Interviewer: What surface of the target does this binder cover?

Designer: The target is a bacterial transcriptional regulator, and the 87-residue minibinder covers a mostly helical patch that mixes basic, polar and hydrophobic side chains. All structures and outcomes here are computed, and none has been checked by experiment.

Interviewer: The target sequence is: MKLKYVRESEVLKALAHPVRLQMVEIITSLREDECSVSTIQKKLGMPQSTVSQHLQILRNKGIIEGNKRKAAICYRVKDRYAKEILRMLTGS

The binder starts as: MPTPQDSVRMQRRVIELAKRHGRKMKDDDEAQQAVADLAYLFQDKDGQRFVDAIGAAQHAPDDEAFRRALRRAESIRQRMVRKARRQ

Here is the predicted structure of the unmutated complex.
């Protein structure tokens, strides 16, 4: 017997932290020329190691993806459940 | 706000998970969540140094590098505990 909601549960677990929810919101709002870790760090106001640890969780669960651009990694939200959850939280 | 006791407990938990999993720590969901939660909690330089040492262990290329990084993390933790007792 297969359980339902396995992917959805993984997404919810990955988003169950205020830093990670705010990261997804920030990454969704970024333009192509703004998508670096340093931009995310500035908007969060958190130390780089904190930002790195939480970004790694989002990346490992496939919620965001990083693409190399010049000397930096550019992040985008790719998971559709994560996008819908953030839309619901922000009232869009 | 987490108490000083919460911080000590969380550091111990991270070290226990690191010892249990070794270099596979980077692939363990529980360990990743524990380190990320602790990184959020620690805003001072010593706390961030501890998180950095755990990060080095997570990405260690071999077992010796892993053990070295973990020993550094434990040294930082012990310094933080001594400092907290003086305050």
């Amino acid at each position: 017997m297969k359980l339902k909601y396995v992917r959805e549960s993984e997404v919810l677990k990955a988003l169950a932290h205020p830093v990670r929810l705010q990261m997804v919101e920030i990454i969704t709002s970024l333009r192509e020329d703004e998508c670096s870790v340093s931009t995310i760090q500035k908007k969060l106001g958190m130390p780089q190691s904190t930002v790195s640890q939480h970004l790694q969780i989002l990346r490992n669960k496939g919620i965001i993806e990083g693409n190399k651009r010049k000397a930096a990694i550019c992040y985008r939200v790719k998971d559709r459940y994560a996008k819908e959850i953030l839309r619901m939280l922000t009232g869009s | 706000m987490p108490t000083p006791q919460d911080s000590v407990r969380m550091q111990r938990r991270v070290i226990e998970l690191a010892k249990r999993h070794g270099r596979k720590m980077k692939d363990d969901d529980e360990a990743q969540q524990a380190v990320a939660d602790l990184a959020y909690l620690f805003q001072d330089k010593d706390g961030q140094r501890f998180v950095d040492a755990i990060g080095a262990a997570q990405h260690a290329p071999d077992d010796e590098a892993f053990r070295r990084a973990l020993r550094r993390a434990e040294s930082i933790r012990q310094r933080m505990v001594r400092k907290a007792r003086r305050q």

Each variant is compared with the baseline, the best design so far. What comes of arginine in place of Gln33, glycine in place of Ala39 and leucine in place of the binder's Gln48?

Designer: Gln33 hydrogen-bonds to target Arg20, Ala39 rests against target Thr50 and Gln53, and binder Gln48 meets target Pro47, Ser49 and Thr50. The variant ranks lower. It has no reliable predicted placement, and the substitutions cannot be judged separately here.

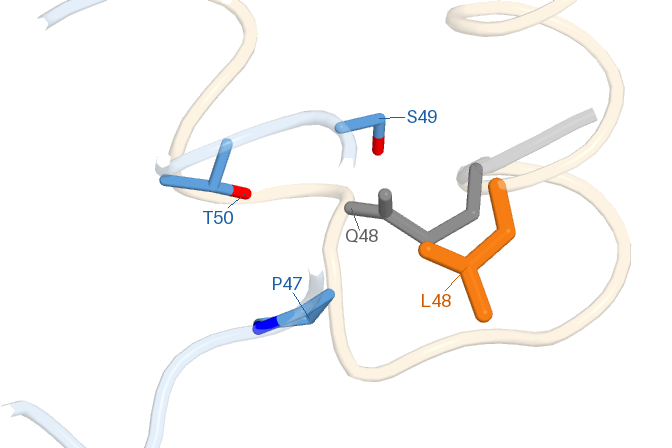
Leucine (orange) in place of binder Gln48 (gray), overlaid on the baseline pose near target Pro47, Ser49 and Thr50 (blue). Only one of the repeated predictions is pictured each time, with dashes for its possible hydrogen bonds; the description keeps to bonds found in a majority of the models.

Interviewer: What about aspartate in place of Gln33?

Designer: Replacing that partner of target Arg20 gives a predicted loss, with no dependable pose. A negative charge near the arginine is apparently not enough, perhaps because aspartate is too short.

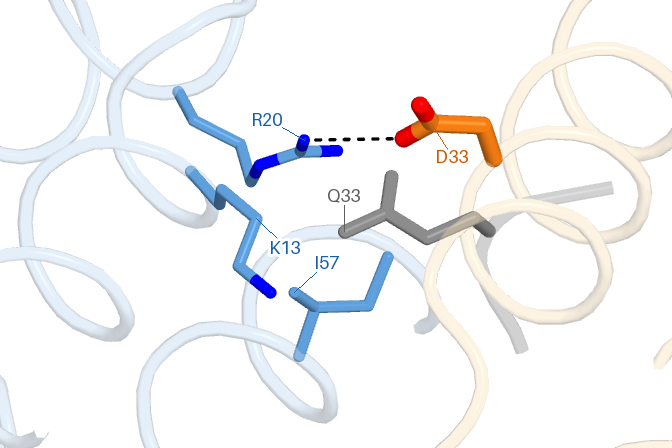
Aspartate in place of Gln33, near target Lys13, Arg20 and Ile57.

Interviewer: And leucine in place of Gln43?

Designer: This loop residue only grazes target Pro47. The variant underperforms in silico, and its placement is uncertain. So light a contact does not explain the loss.

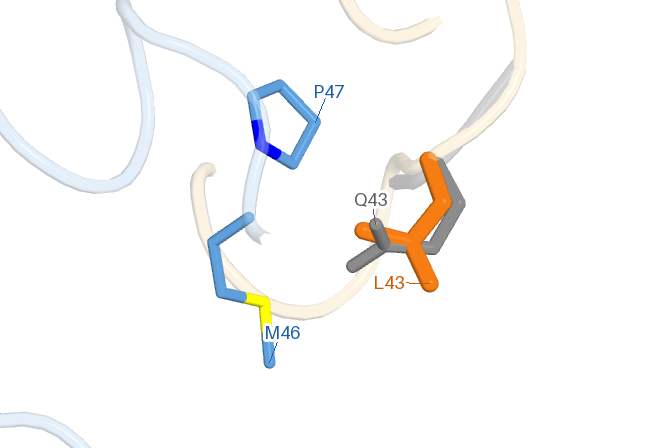
Leucine in place of Gln43, overlaid on the baseline pose near target Met46 and Pro47.

Interviewer: What does glycine in place of Tyr40 do?

Designer: Tyr40, on the binder's third helix, lies against target His17, Val19 and Met46. The variant ranks worse and finds no convincing pose. Glycine probably gives up the ring's broad packing surface while also loosening the helix.

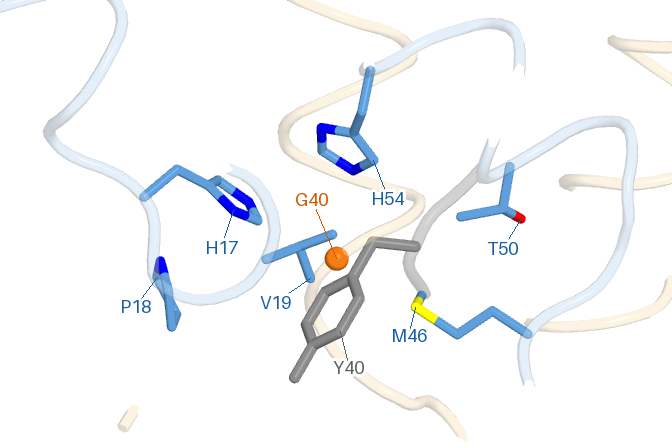
Glycine in place of Tyr40, near target His17, Val19 and Met46.

Interviewer: How does aspartate in place of Gln32 fare?

Designer: Gln32 hydrogen-bonds to target Asn60, and the substitution is a predicted loss. The pose is unresolved, but a shorter, charged side chain that is less comfortable in helices may suit the spot poorly.

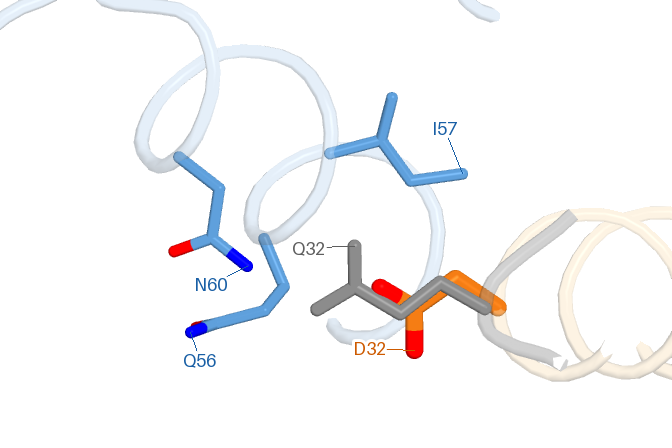
Aspartate in place of Gln32, overlaid on the baseline pose near target Gln56, Ile57 and Asn60.

Interviewer: And glycine in place of Ala39, by itself?

Designer: Ala39 touches target Thr50 and Gln53, and its backbone hydrogen-bonds to that threonine. This ranks lower, without a reliable placement. Glycine retains the backbone atoms, so the likely cost is the methyl group's packing or its support of the helix.

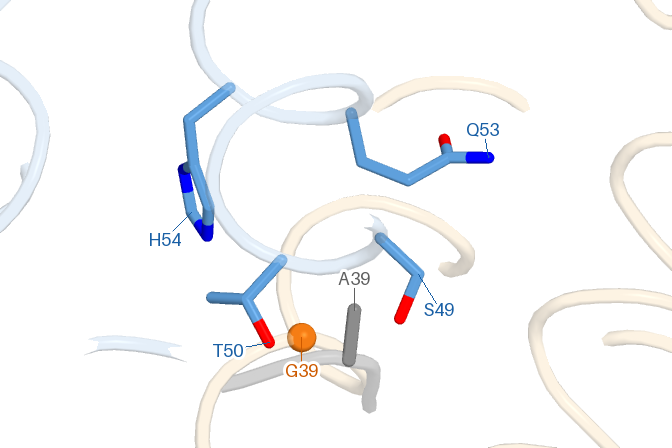
Glycine in place of Ala39, overlaid on the baseline pose near target Thr50 and Gln53.

Interviewer: What about leucine in place of Asp52?

Designer: Asp52, on the binder's fourth helix, brushes target Ser49. Leucine underperforms in silico, leaving the pose uncertain. It cannot hydrogen-bond through its side chain, though the faint original contact makes that a tentative explanation.

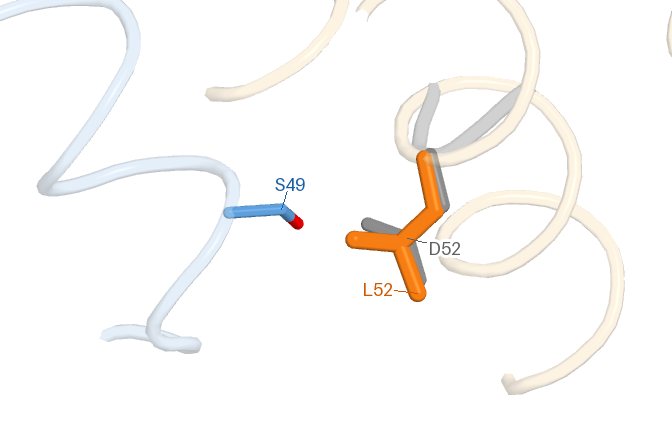
Leucine in place of Asp52, overlaid on the baseline pose near target Ser49.

Interviewer: And glutamate in place of Gln33?

Designer: The glutamine's contact is that hydrogen bond to target Arg20. This variant ranks far higher and becomes the baseline. Glu33 forms a salt bridge with the arginine, binder Asp37 gains a hydrogen bond to target His17, and binder Gln43 settles against target Pro47. Binder Gln32 loses its bond to target Asn60, and Ala39 its packing with target Gln53. Since aspartate has the same charge, glutamate's extra reach probably matters.

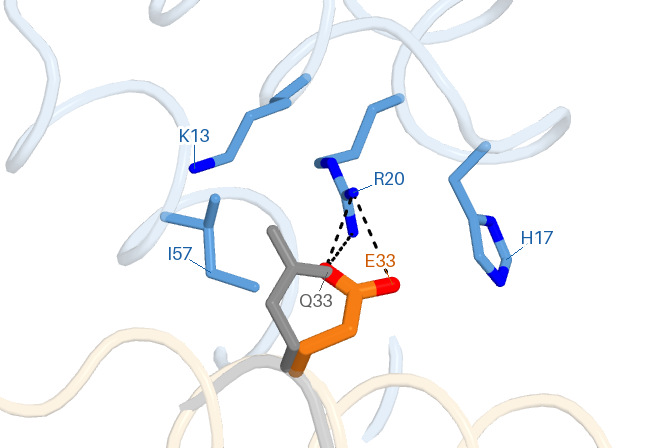
Glutamate in place of Gln33, near target Lys13, His17, Arg20 and Ile57.

Interviewer: What happens with aspartate in place of Ala39, tyrosine in place of Gln58 and asparagine in place of His59?

Designer: Ala39 sits against target Thr50, Gln58 hydrogen-bonds to target Gln53, and His59 skims target Gln56. The predicted loss is large, with no trustworthy pose. Crowding a charge against the threonine or losing the hydrogen bond could each contribute.

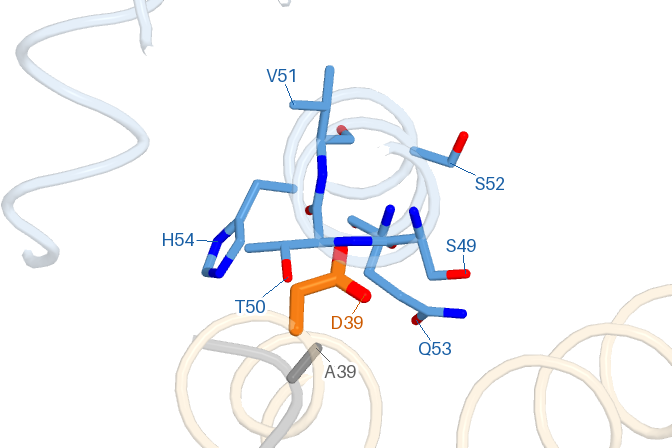
Aspartate in place of Ala39, overlaid on the baseline pose near target Thr50, Gln53 and His54.

Interviewer: How about tyrosine in place of Gln32, phenylalanine in place of Glu33 and phenylalanine in place of Leu38?

Designer: Gln32 lightly contacts target Gln56, Ile57 and Asn60, Glu33 holds the salt bridge, and Leu38 has no consistent target contact. The variant outperforms the baseline in silico, so all three carry forward. Tyr32 lies against target Gln56 and Ile57, and Phe33 against target Lys13, Ala14, Arg20 and Ile57. Phe38 finds no steady partner, and Asp37 loses its bond to target His17. Lysine and arginine have long hydrocarbon stems, so aromatic packing may outweigh the lost charge pair, although no substitution is isolated.

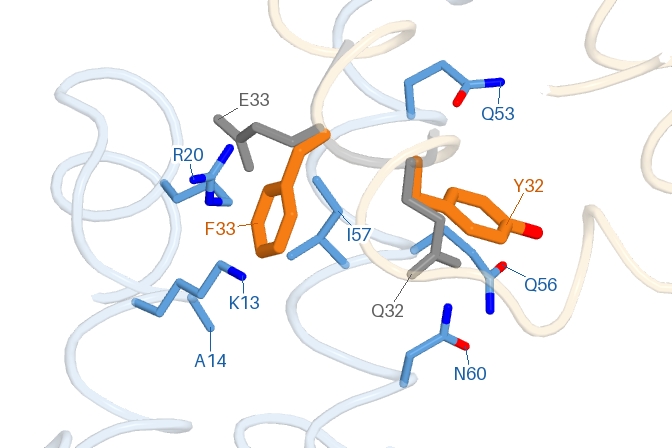
Phenylalanine in place of Glu33 and tyrosine in place of Gln32, near target Lys13, Arg20, Gln56 and Ile57.

Interviewer: What does tyrosine in place of Gly55 do?

Designer: Gly55 only just reaches target Gln53. The variant ranks better and is the new baseline. Tyr55 hydrogen-bonds to the target's Gln48 and lies across its Gln48, Ser49 and Ser52, probably covering surface that glycine leaves bare. Elsewhere, binder Asp29 gains a bond to target Asn60, Tyr32 reaches target Gln53, and Tyr40 reaches target Pro18. Binder Phe33 leaves target Ala14, while Ala36 loses its packing with target Gln53 and its backbone bond to target His54.

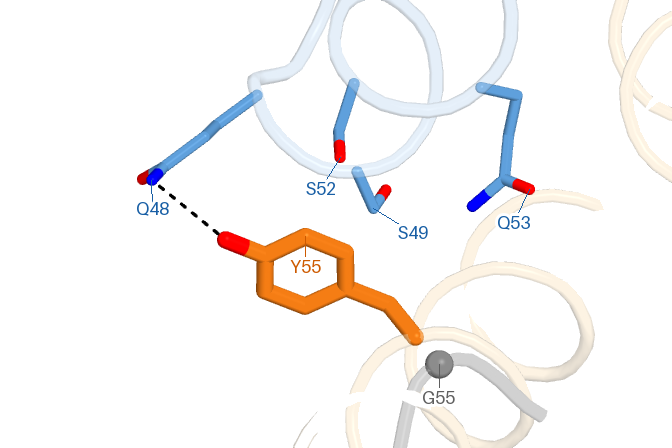
Tyrosine in place of Gly55, near target Gln48, Ser49, Ser52 and Gln53.

Interviewer: And leucine in place of Tyr32, glutamate in place of Phe33 and lysine in place of His59?

Designer: Tyr32 now contacts target Gln53, Gln56 and Ile57, Phe33 contacts target Lys13, Arg20, Ile57 and Lys61, and His59 grazes target Ser52. This ranks far worse and cannot be placed reliably. Removing neighbouring rings together may strip too much packing, though the added positive charge could also matter.

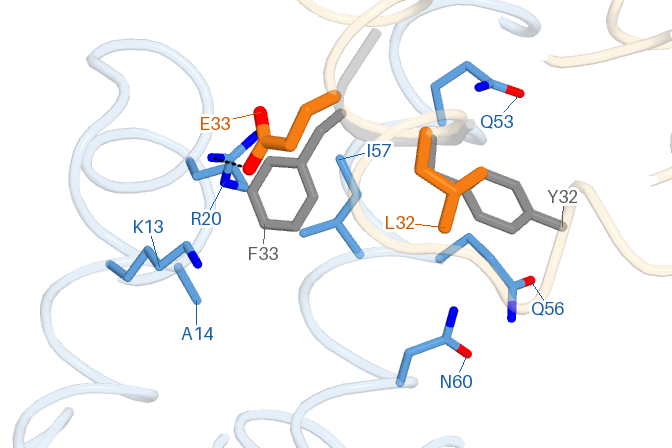
Leucine in place of Tyr32 and glutamate in place of Phe33, near target Arg20, Gln56 and Ile57.

Interviewer: What about asparagine in place of both Asp37 and Tyr40, with leucine in place of Val51?

Designer: Asp37 brushes target His17, Tyr40 covers target His17, Pro18 and Val19, and binder Val51 meets target Ser49. A large predicted loss follows, with the pose unresolved. Losing the ring is a plausible cause, given the glycine result there, but the other substitutions may share the blame.

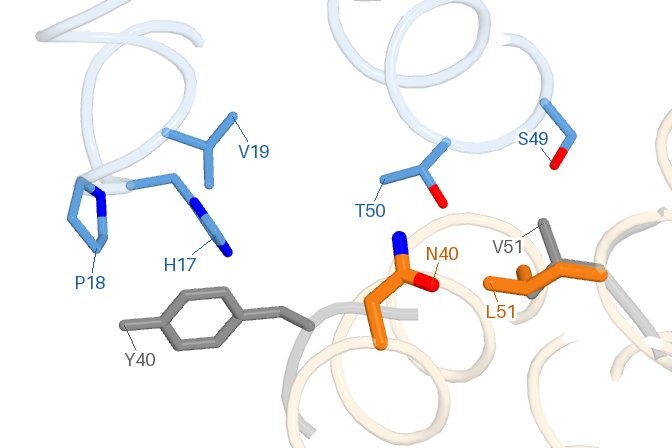
Asparagine in place of Tyr40 and leucine in place of binder Val51, overlaid on the baseline pose near target His17, Val19 and Ser49.

Interviewer: And leucine in place of Phe33, tyrosine in place of Asp37 and histidine in place of Tyr40?

Designer: The original residues line one helix face, running from target Arg20 and Ile57 to target His17 and Val19. The variant ranks far lower, with no convincing placement. Shrinking both aromatic residues while adding bulk between them may spoil the fit.

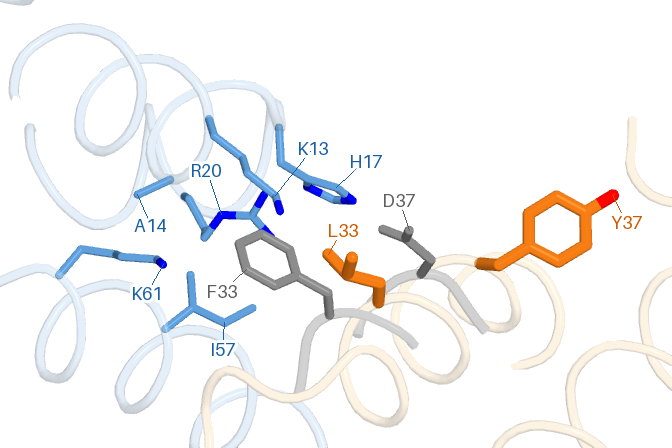
Leucine in place of Phe33 and tyrosine in place of Asp37, overlaid on the baseline pose near target His17, Arg20 and Ile57.

Interviewer: How does leucine in place of Tyr32 fare alone?

Designer: The tyrosine touches target Gln53, Gln56 and Ile57, and replacing it underperforms in silico. Leu32 keeps only the latter two. Binder Lys26 gains a backbone bond to target Asn60 as Asp29 loses its own bond there, and binder Gln48 meets target Pro47, while Tyr55 loses packing with target Gln48. A branched, nonpolar side chain may fit this partly polar spot less well.

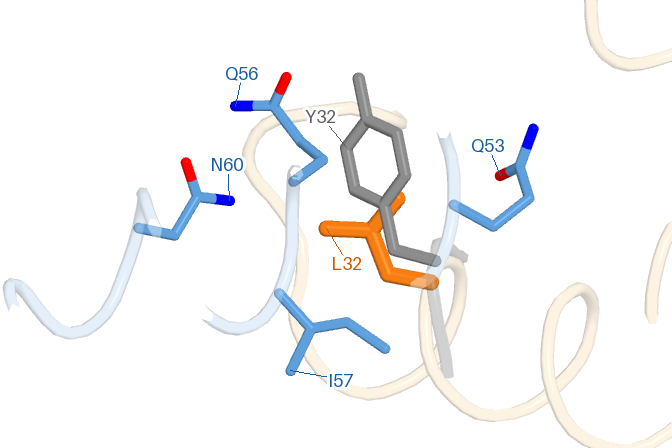
Leucine in place of Tyr32, near target Gln53, Gln56, Ile57 and Asn60.

Interviewer: What about glycine in place of Asp27, with glutamate in place of both Phe33 and Tyr55?

Designer: Asp27 has no regular target partner, Phe33 sits by target Arg20 and Ile57, and Tyr55 spans target Gln48, Ser49 and Ser52. The variant ranks worse. Glu33 restores the salt bridge to target Arg20, and Glu55 hydrogen-bonds to target Ser52. These polar links seem not to repay the lost ring packing, though the glycine may also unsettle the binder's second helix.

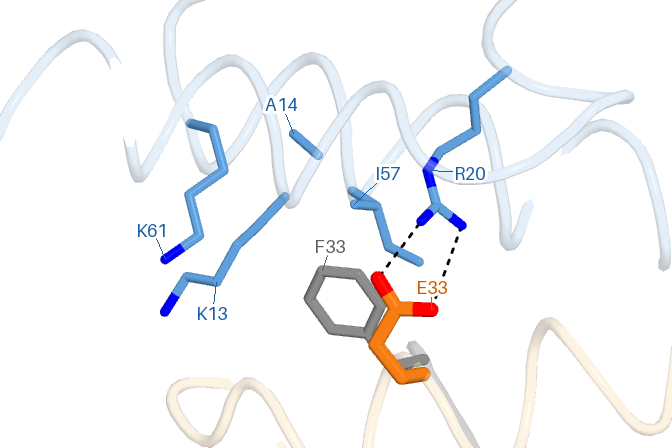
Glutamate in place of Phe33, near target Lys13, Arg20, Ile57 and Lys61.

Interviewer: And methionine in place of both Phe33 and Tyr40, with leucine in place of Ala39?

Designer: The rings cover the patches around target Ile57 and Val19, and Ala39 nestles against target Thr50. This underperforms by a wide margin in silico, with no dependable pose. Flexible chains may replace flat rings poorly, or leucine may crowd the threonine.

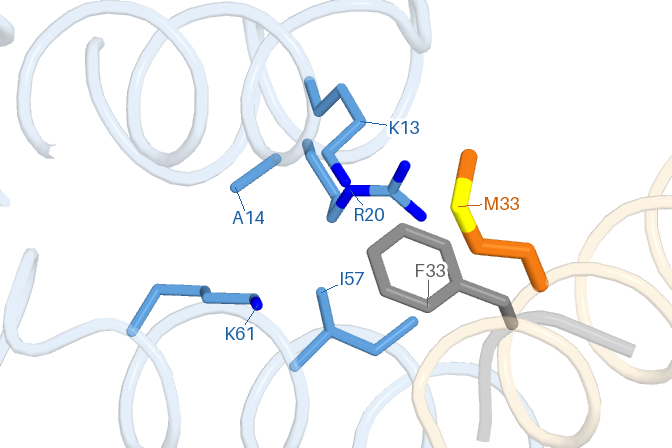
Methionine in place of Phe33, near target Lys13, Arg20, Ile57 and Lys61.

Interviewer: What does glutamine in place of Tyr32 do?

Designer: It returns the starting residue to where tyrosine meets target Gln53, Gln56 and Ile57. The variant ranks about level, and the baseline keeps tyrosine. Gln32 only skims target Gln56, Ile57 and Asn60. Among other shifts, binder Ala36 regains its packing with target Gln53 and its bond to target His54, while Asp52 loses a bond to target Ser49. The ring therefore looks dispensable, and since leucine and aspartate both rank lower, a long, neutral side chain with a polar tip may be what counts.

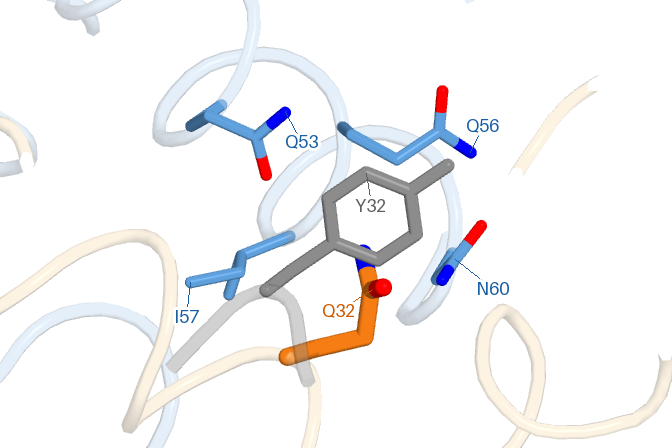
Glutamine in place of Tyr32, near target Gln53, Gln56, Ile57 and Asn60.

Interviewer: Which design ranks highest overall?

Designer: The one with tyrosine in place of Gln32 and Gly55, and phenylalanine in place of Gln33 and Leu38. It ranks far higher than the start, with a confidently predicted interface.

Its sequence is: MPTPQDSVRMQRRVIELAKRHGRKMKDDDEAYFAVADFAYLFQDKDGQRFVDAIYAAQHAPDDEAFRRALRRAESIRQRMVRKARRQ

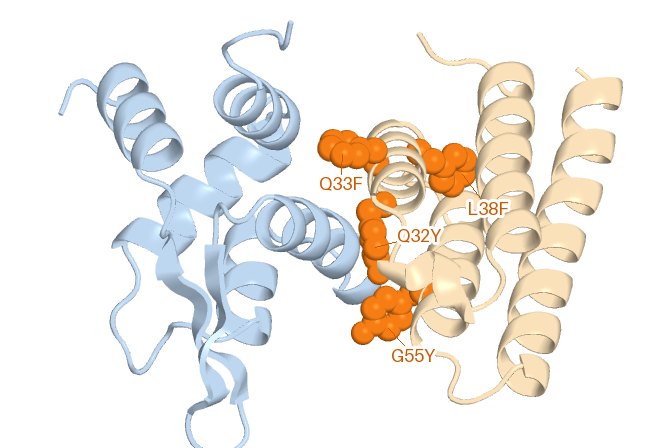
The final complex, with the target pale blue, the binder pale orange and the side chains that differ from the start as orange spheres.

Interviewer: So what does this target want from a binder?

Designer: The predictions favor aromatic packing from two binder helices: Phe33 against target Lys13, Arg20, Ile57 and Lys61, Tyr40 over target His17, Pro18 and Val19, and Tyr55 across target Gln48, Ser49 and Ser52. Single substitutions support both tyrosines, whereas the case for Phe33 rests on combined ones. Among polar choices at binder position 33, glutamate is favored over glutamine or aspartate.

They also favor alanine at binder position 39, against target Thr50, and tyrosine or glutamine at position 32. Binder Val35, Ala36 and Val51 add close packing, while polar links join Asp29 to target Asn60 and Lys61, Asp52 to target Ser49, and Gln58 to target Gln53. On the binder, the predictions argue against glycine at 39 or 40, aspartate at 32 or 33, leucine at 32, 43 or 52, and giving up several interface rings at once.